# Side-chain changes in a minibinder against a RimJ/RimL acetyltransferase

The target was a protein N-acetyltransferase of the RimJ/RimL family, from Actinomycetes.

Target sequence: MCSTFRPPQRAGRPVSPIRLRPLRASDAEVIAGWASDPQFRAAAAWTDRSPAEHLSFHRTLIVTPPPGLLRLGVVHDGVLVGYVDLHGTDPDRRELGFVIGERSRWGAGLGRAAAAAGIAHGFEKLALREIRAEADDHNRRSIRILESLGMTRYDRSGSMHRFVLRAPLPGR

Starting minibinder sequence: GPRSYFERDGDYINFYVRHDGRLLHVRAPKSAAGDDPEPDDKLQVKLDEAAGVARVYIFSNRNHQPADIVEVPLSAVRVVGS

Predicted starting complex, target first:
Amino acid sequence: MCSTFRPPQRAGRPVSPIRLRPLRASDAEVIAGWASDPQFRAAAAWTDRSPAEHLSFHRTLIVTPPPGLLRLGVVHDGVLVGYVDLHGTDPDRRELGFVIGERSRWGAGLGRAAAAAGIAHGFEKLALREIRAEADDHNRRSIRILESLGMTRYDRSGSMHRFVLRAPLPGR
Amino acid sequence: GPRSYFERDGDYINFYVRHDGRLLHVRAPKSAAGDDPEPDDKLQVKLDEAAGVARVYIFSNRNHQPADIVEVPLSAVRVVGS
């Protein structure tokens, strides 16, 4: 029995649909290229690396992912614009992450759309019962996104806000 | 079961990582690793017999993103207690 997630509606401009897809090795060049923006690197908490090191790191993650990492590409208008992570080895629970790689695309609702699609995938395709997420205090955009999707803050440890969303009951 | 952790040993980092219910000791030269992980970072390992390597994946506890991958030959891996 698959649980269907419908994100809460918000006032404001709707974004065009996004699609999630499996990543492939050639996507590593696009993803690594986002590291050329130091403000993106800081916001995403990416380690400083050479361009070749970024490419190698992201290619390895796509080709040989660690146990329990599902990373899906976010496609908008035919362009790979980001990714969503569902990470964990617990059969009922994973951690959500999401990235929109180009800062020129921020503020247009794509982050919320990506997070919502990740949540839907986790409940519907992975049959998760619970999805968690964390955002640093300084990452106000991610905190607002998680709250807008109905996630509940259940803990705050130092500067870290921790959120949870439980699966809706099946089909009734 | 045993928790994953690491220890510095001179020019090496010793990773102790759970894999299939056992604790593996992965001995990596410092040159194969970036910065030391934080003590509460999560560690996972994958063995790639076809390539002859082990990969230790380091996940930042701050944002639950992969932070580093340390690759060593399989000869640098032992089951703890063997």
């Amino acid at each position: 029995m698959c649980s269907t997630f419908r994100p809460p509606q918000r006032a404001g401009r709707p974004v065009s649909p996004i699609r999630l897809r499996p990543l492939r090795a050639s996507d590593a060049e696009v993803i690594a290229g986002w590291a050329s923006d130091p403000q993106f690197r800081a916001a995403a908490a990416w380690t400083d690396r050479s361009p070749a090191e970024h490419l190698s790191f992201h290619r390895t993650l796509i080709v040989t992912p660690p146990p329990g990492l599902l990373r899906l590409g976010v496609v908008h208008d035919g362009v790979l614009v980001g990714y969503v992570d569902l990470h964990g080895t617990d059969p009922d629970r994973r951690e959500l992450g999401f990235v929109i790689g180009e800062r020129s695309r921020w503020g247009a609702g794509l982050g919320r759309a990506a997070a919502a699609a990740g949540i839907a995938h986790g409940f519907e395709k992975l049959a998760l019962r619970e999805i968690r997420a964390e955002a640093d205090d300084h990452n106000r955009r991610s905190i607002r996104i998680l709250e807008s999707l109905g996630m509940t803050r259940y803990d705050r440890s130092g500067s870290m806000h921790r959120f949870v969303l439980r699966a809706p009951l099946p089909g009734r | 079961g045993p928790r994953s952790y690491f220890e510095r040993d001179g020019d090496y980092i010793n990773f102790y990582v759970r894999h299939d219910g056992r604790l593996l000791h992965v001995r990596a030269p410092k040159s194969a690793a970036g910065d030391d992980p934080e003590p509460d970072d999560k560690l996972q390992v994958k063995l790639d017999e076809a390539a002859g390597v082990a990969r230790v994946y380091i996940f930042s506890n701050r944002n639950h993103q992969p932070a580093d991958i340390v690759e060593v030959p399989l000869s640098a891996v032992r089951v703890v207690g063997s």

All structures were predicted, and every statement about binding was inferred from them rather than measured.

## G34→H + H64→R

The first mutant changed binder G34, a loop residue with no steady target contact, and H64 on strand 6, which lay against target E95 and E134 and hydrogen-bonded to the latter. The pair was expected to enhance affinity over the start, and this mutant became the running best.

H34 rested on target R49 and hydrogen-bonded to the backbone of D48. R64 stayed against both glutamates and formed a salt bridge with E134, though near the like charge of target R162. Either change could have helped, and this mutant alone could not separate them.

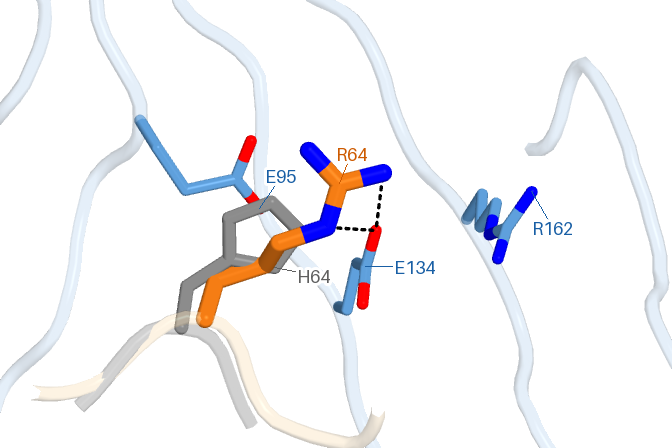
Binder H64→R beside target E95, E134 and R162, with the old side chain gray, the new one orange and target residues blue. The close-ups each come from a single predicted structure, whose polar contacts are dashed; the text follows the consensus of the predictions, so the two can differ.

## H34→E

Glutamate replaced the new binder H34, which touched target D48 and R49. Affinity was expected to stay about the same, and the histidine was kept.

E34 still leaned on R49, but it lacked the backbone hydrogen bond and sat near the negative charge of target E53. That bond therefore seemed dispensable. Contact with R49, or simply having something less flexible than glycine, may have mattered more.

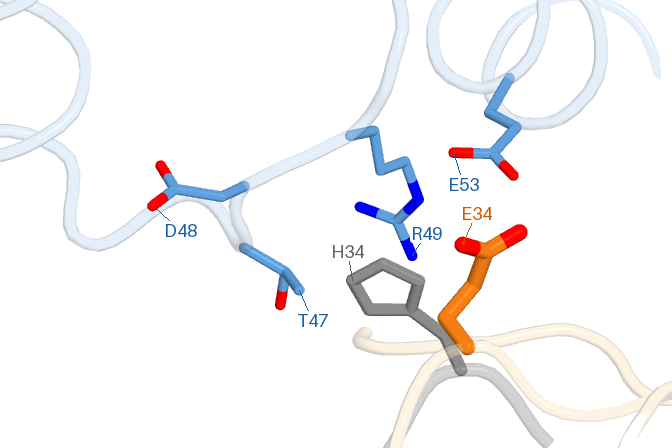
Binder H34→E with target T47, D48, R49 and E53.

## Y57→K

Binder Y57, on strand 5, hydrogen-bonded to the backbone of target T64 and lay across target P65 and P66. With lysine there, the mutant was expected to be a far weaker binder than the running best.

The complex could not be modelled with confidence, so there were no new contacts to read. Aromatic rings stack well against prolines, and a flexible, charged chain was probably a poor substitute on this target loop.

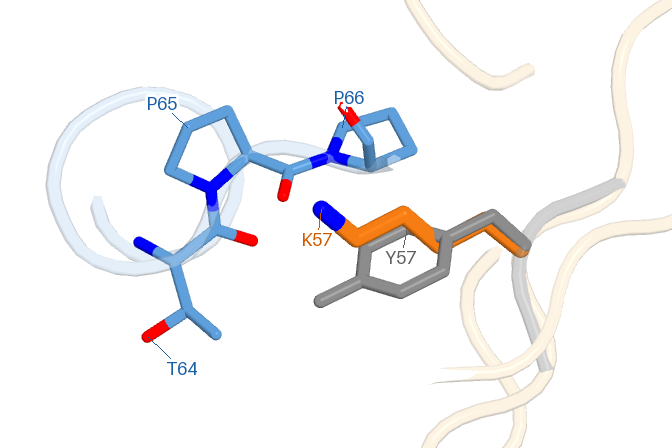
Binder Y57→K, laid onto the earlier design's pose, with target T64, P65 and P66.

## F59→L

Further along strand 5, binder F59 sat against target P66 and H87. Changing it to leucine was expected to reduce affinity sharply.

No reliable placement emerged for this mutant. Leucine is hydrophobic too, which suggested that the site needed the reach or flat face of the phenyl ring.

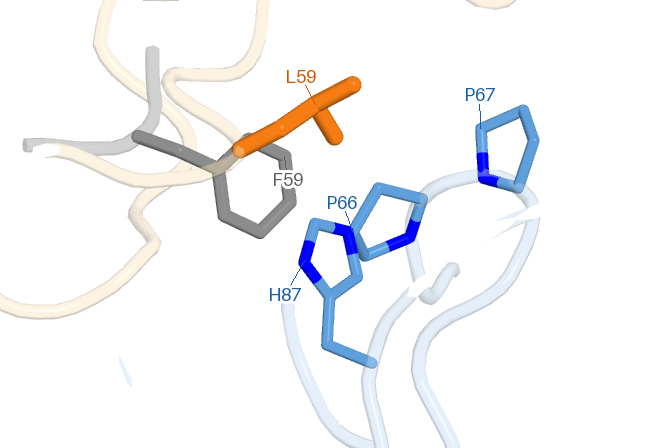
Binder F59→L, superimposed on the earlier design's pose, with target P66, P67 and H87.

## Q65→I

In the running best, binder Q65 on strand 6 hydrogen-bonded to the backbone of target A44. The isoleucine mutant was expected to be a much weaker binder.

Its position on the target was uncertain. An isoleucine side chain cannot make that hydrogen bond, and its branching close to the backbone may also have fitted badly.

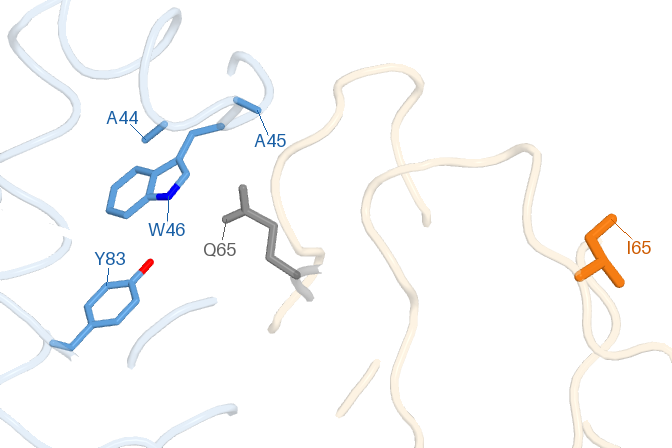
Binder Q65→I, laid onto the earlier design's pose, with target A44, A45, W46 and Y83.

## Q65→Y

The same binder glutamine, with its bond to target A44, was next changed to tyrosine. This was expected to reduce affinity relative to the running best.

Y65 settled against target W46 and made no bond to A44. The aromatic contact apparently did not repay the loss of a well-placed polar one.

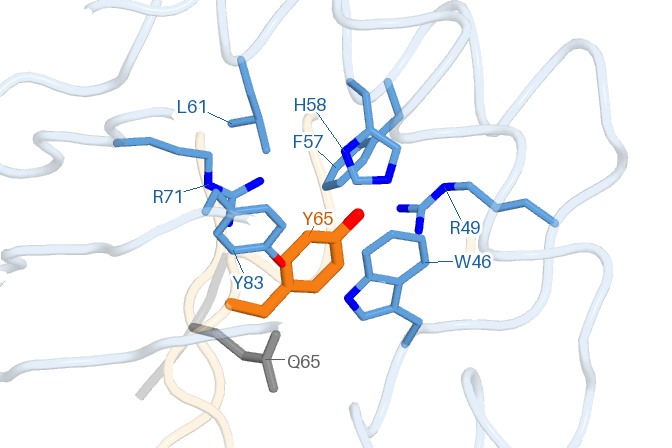
Binder Q65→Y among target residues including W46, R49, F57 and Y83.

## Q65→F

Phenylalanine was also tried in place of binder Q65 and its hydrogen bond to target A44. The mutant was expected to be a weaker binder, so glutamine stayed.

This ring lay against target D85 and G97. Isoleucine, tyrosine and phenylalanine all removed the amide that reached the A44 backbone, which was the simplest inference for their shared decline.

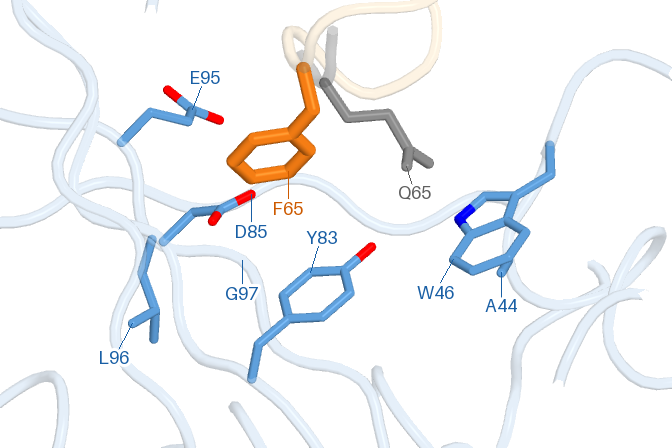
Binder Q65→F among target residues including A44, W46, D85 and G97.

## R64→H

Binder R64, which touched target E95 and formed a salt bridge with E134, was returned to histidine while H34 stayed. Affinity was expected to be essentially unchanged, and the running best retained arginine.

H64 still lay against both glutamates, without the salt bridge, and binder K46 picked up a contact with target P66. Because this mutant differed from the start only by G34→H, it pointed to that change as the main source of the earlier gain. Arginine's attraction to E134 may have been offset by repulsion from target R162.

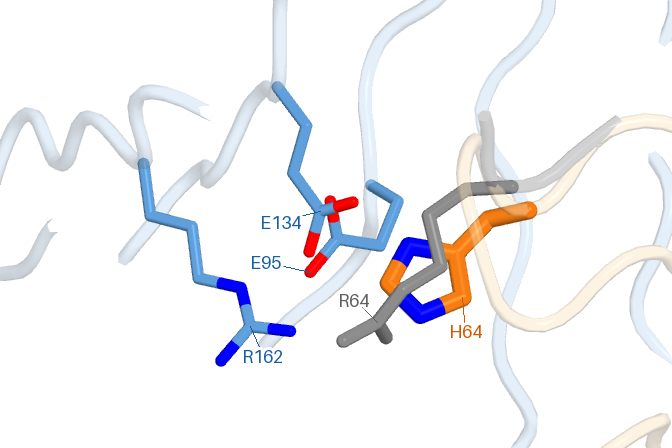
Binder R64→H with target E95, E134 and R162.

## D68→K + I69→Q

Two neighbours on strand 6 changed together: binder D68, which formed a salt bridge with target R49, and I69, which nestled against F57, T60 and L61 on a target helix. The combination was expected to reduce affinity greatly.

The prediction gave no dependable arrangement of the two chains. Lysine would put a positive charge beside R49, and glutamine a polar amide on a largely hydrophobic patch. Both were plausible liabilities, but their shares could not be told apart.

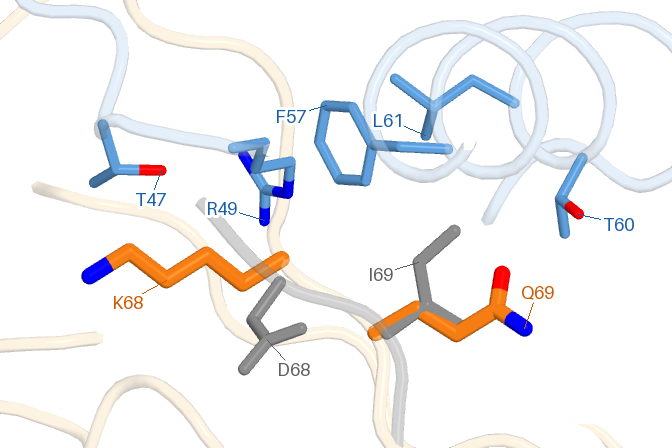
Binder D68→K + I69→Q, laid onto the earlier design's pose, with target T47, R49, F57, T60 and L61.

## I69→A

Here binder I69 alone, in contact with target F57, T60 and L61, was changed to alanine. This mutant was expected to be a far weaker binder than the running best.

It could not be placed confidently either. A methyl group presumably covered too little of the helix face, implying that nonpolar bulk mattered here even with binder D68 intact.

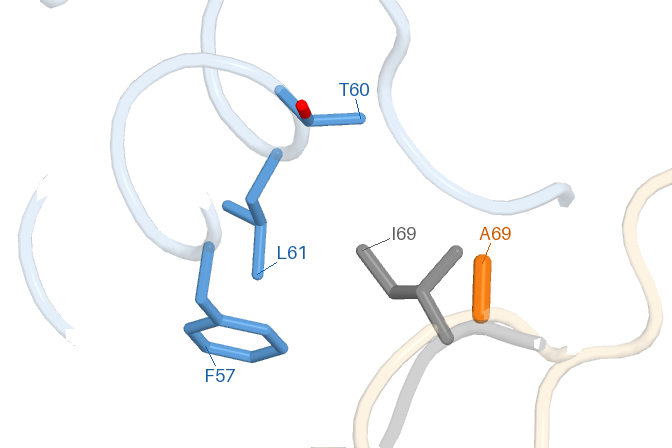
Binder I69→A with target F57, T60 and L61.

## P66→V

The binder's own P66, in strand 6, touched target L61. Changing it to valine was expected to enhance affinity, and the mutant became the running best, carrying H34, R64 and V66.

V66 reached target F57 as well as L61, although binder F59 lost its contact with target P66. Fuller coverage of the hydrophobic patch was a likely reason for the gain. Valine also suits a β-strand better than proline, which lacks a backbone NH, so it may have steadied the strand.

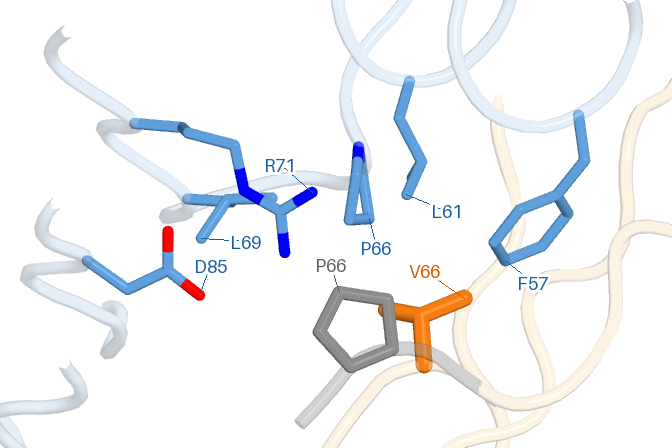
Binder P66→V among target residues including F57, L61 and the target's P66.

## R55→T + D68→Q

This mutant altered binder R55, which rested on target T64 from strand 5, and D68, the salt-bridge partner of target R49. It was expected to be a much weaker binder than the new running best.

T55 only grazed T64, and Q68 scarcely reached target R49 and F57. Elsewhere, binder Q44 and Q65 lost their hydrogen bonds to the backbone of target P67 and A44, and binder N63 came off target A45. Binder F59 regained target P66, while R64 came near the like charge of target R162. Losing the salt bridge may have loosened the wider interface, though R55→T could also have contributed.

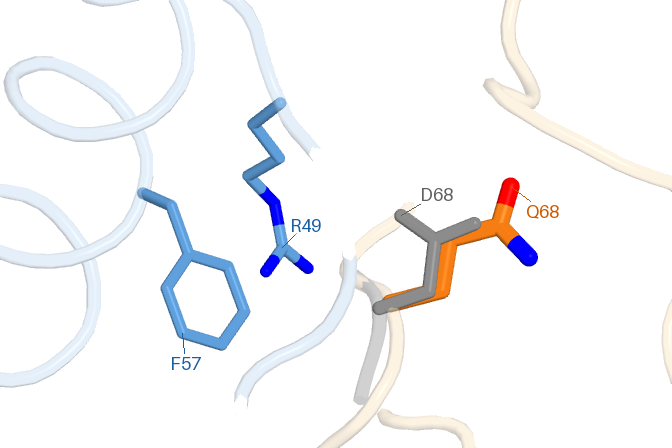
Binder D68→Q with target R49 and F57.

## D68→Y

Binder D68, paired with target R49, was then changed on its own to tyrosine. This was expected to reduce affinity severely.

Y68 made only glancing contact with target R49 and F57. Again binder N63 left target A45, F59 regained target P66, and R64 approached target R162. Every mutant lacking the aspartate had fared far worse, consistent with a need for negative charge opposite R49, and here no second change clouded the comparison.

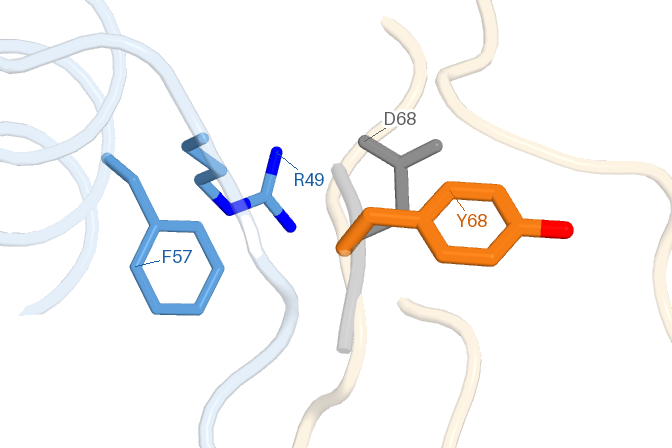
Binder D68→Y with target R49 and F57.

## Y57→V

Valine replaced binder Y57, which bonded to the backbone of target T64 and covered target P65 and P66. The mutant was expected to be a far weaker binder.

No trustworthy model of the complex resulted. Valine is hydrophobic and comfortable in a strand, but like lysine it offers neither ring nor hydroxyl. The loop probably required one or both of those features.

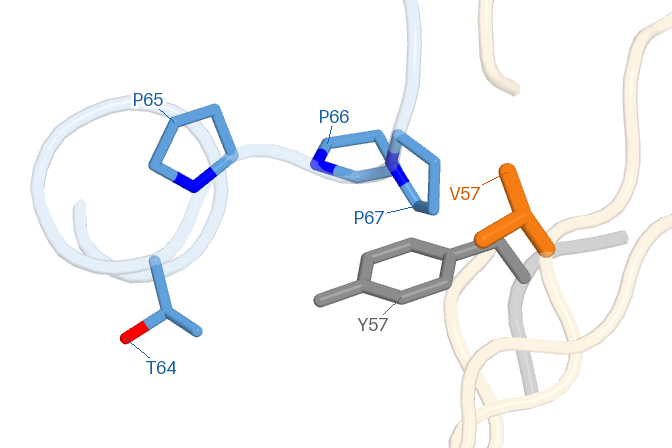
Binder Y57→V with target T64, P65, P66 and P67.

## D35→Y

Binder D35, a loop residue that only brushed target T47, was changed to tyrosine. This mutant was expected to be a stronger binder and became the running best.

Y35 hardly touched T47 either, so its own contacts did not explain the gain. Neighbouring binder H34 acquired a hydrogen bond to target E53, suggesting an indirect effect on how the loop sat.

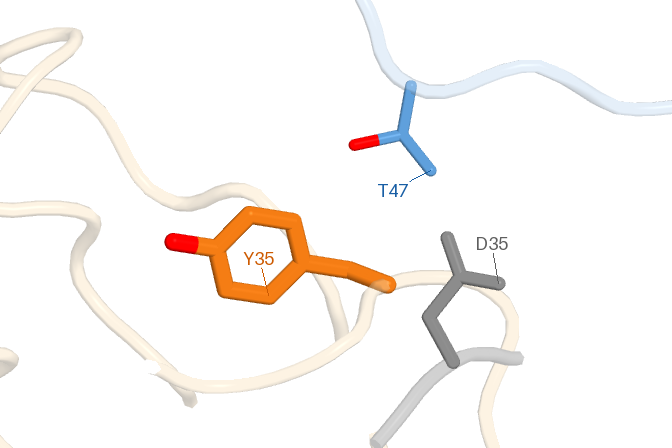
Binder D35→Y with target T47.

## G34→H + D35→Y + H64→R + P66→V

The best design overall carried these four changes. It was expected to be a far stronger binder than the start, and its interface was predicted with confidence.

Final sequence: GPRSYFERDGDYINFYVRHDGRLLHVRAPKSAAHYDPEPDDKLQVKLDEAAGVARVYIFSNRNRQVADIVEVPLSAVRVVGS

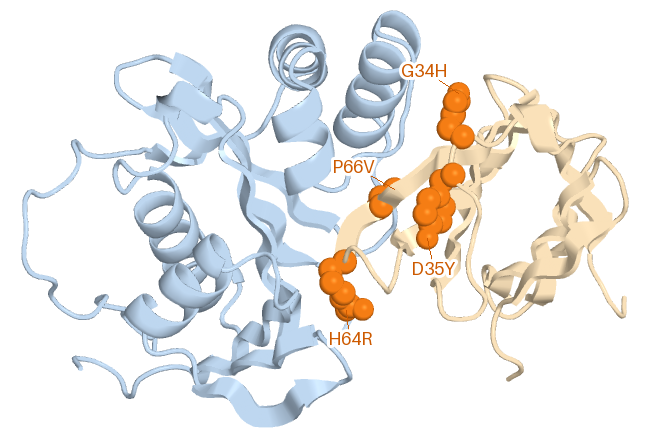
The whole final complex, with the target pale blue, the binder pale orange and side chains that differ from the start as orange spheres.

## What this target wanted from a binder

The predictions favored an interface built on binder strands 5 and 6. On strand 6, they preferred branched hydrophobic side chains, V66 and I69, against target F57 and L61. Beside these they favored the negative charge of D68 opposite target R49 and the amide of Q65 at the backbone of target A44. On strand 5, they favored aromatic rings: Y57 on the target's T64–P66 loop and F59 against target H87. Binder Q44, K46 and the backbone of A67 added hydrogen bonds, but those positions were never varied.

Other binder positions were more permissive. Histidine and glutamate did about equally well at 34, as did arginine and histidine at 64, while tyrosine was preferred to aspartate at 35. The changes to avoid, by these predictions, were removing the ring at 57 or 59, putting a hydrophobic or aromatic residue at 65, giving up the acid at 68, and shrinking the side chain at 69.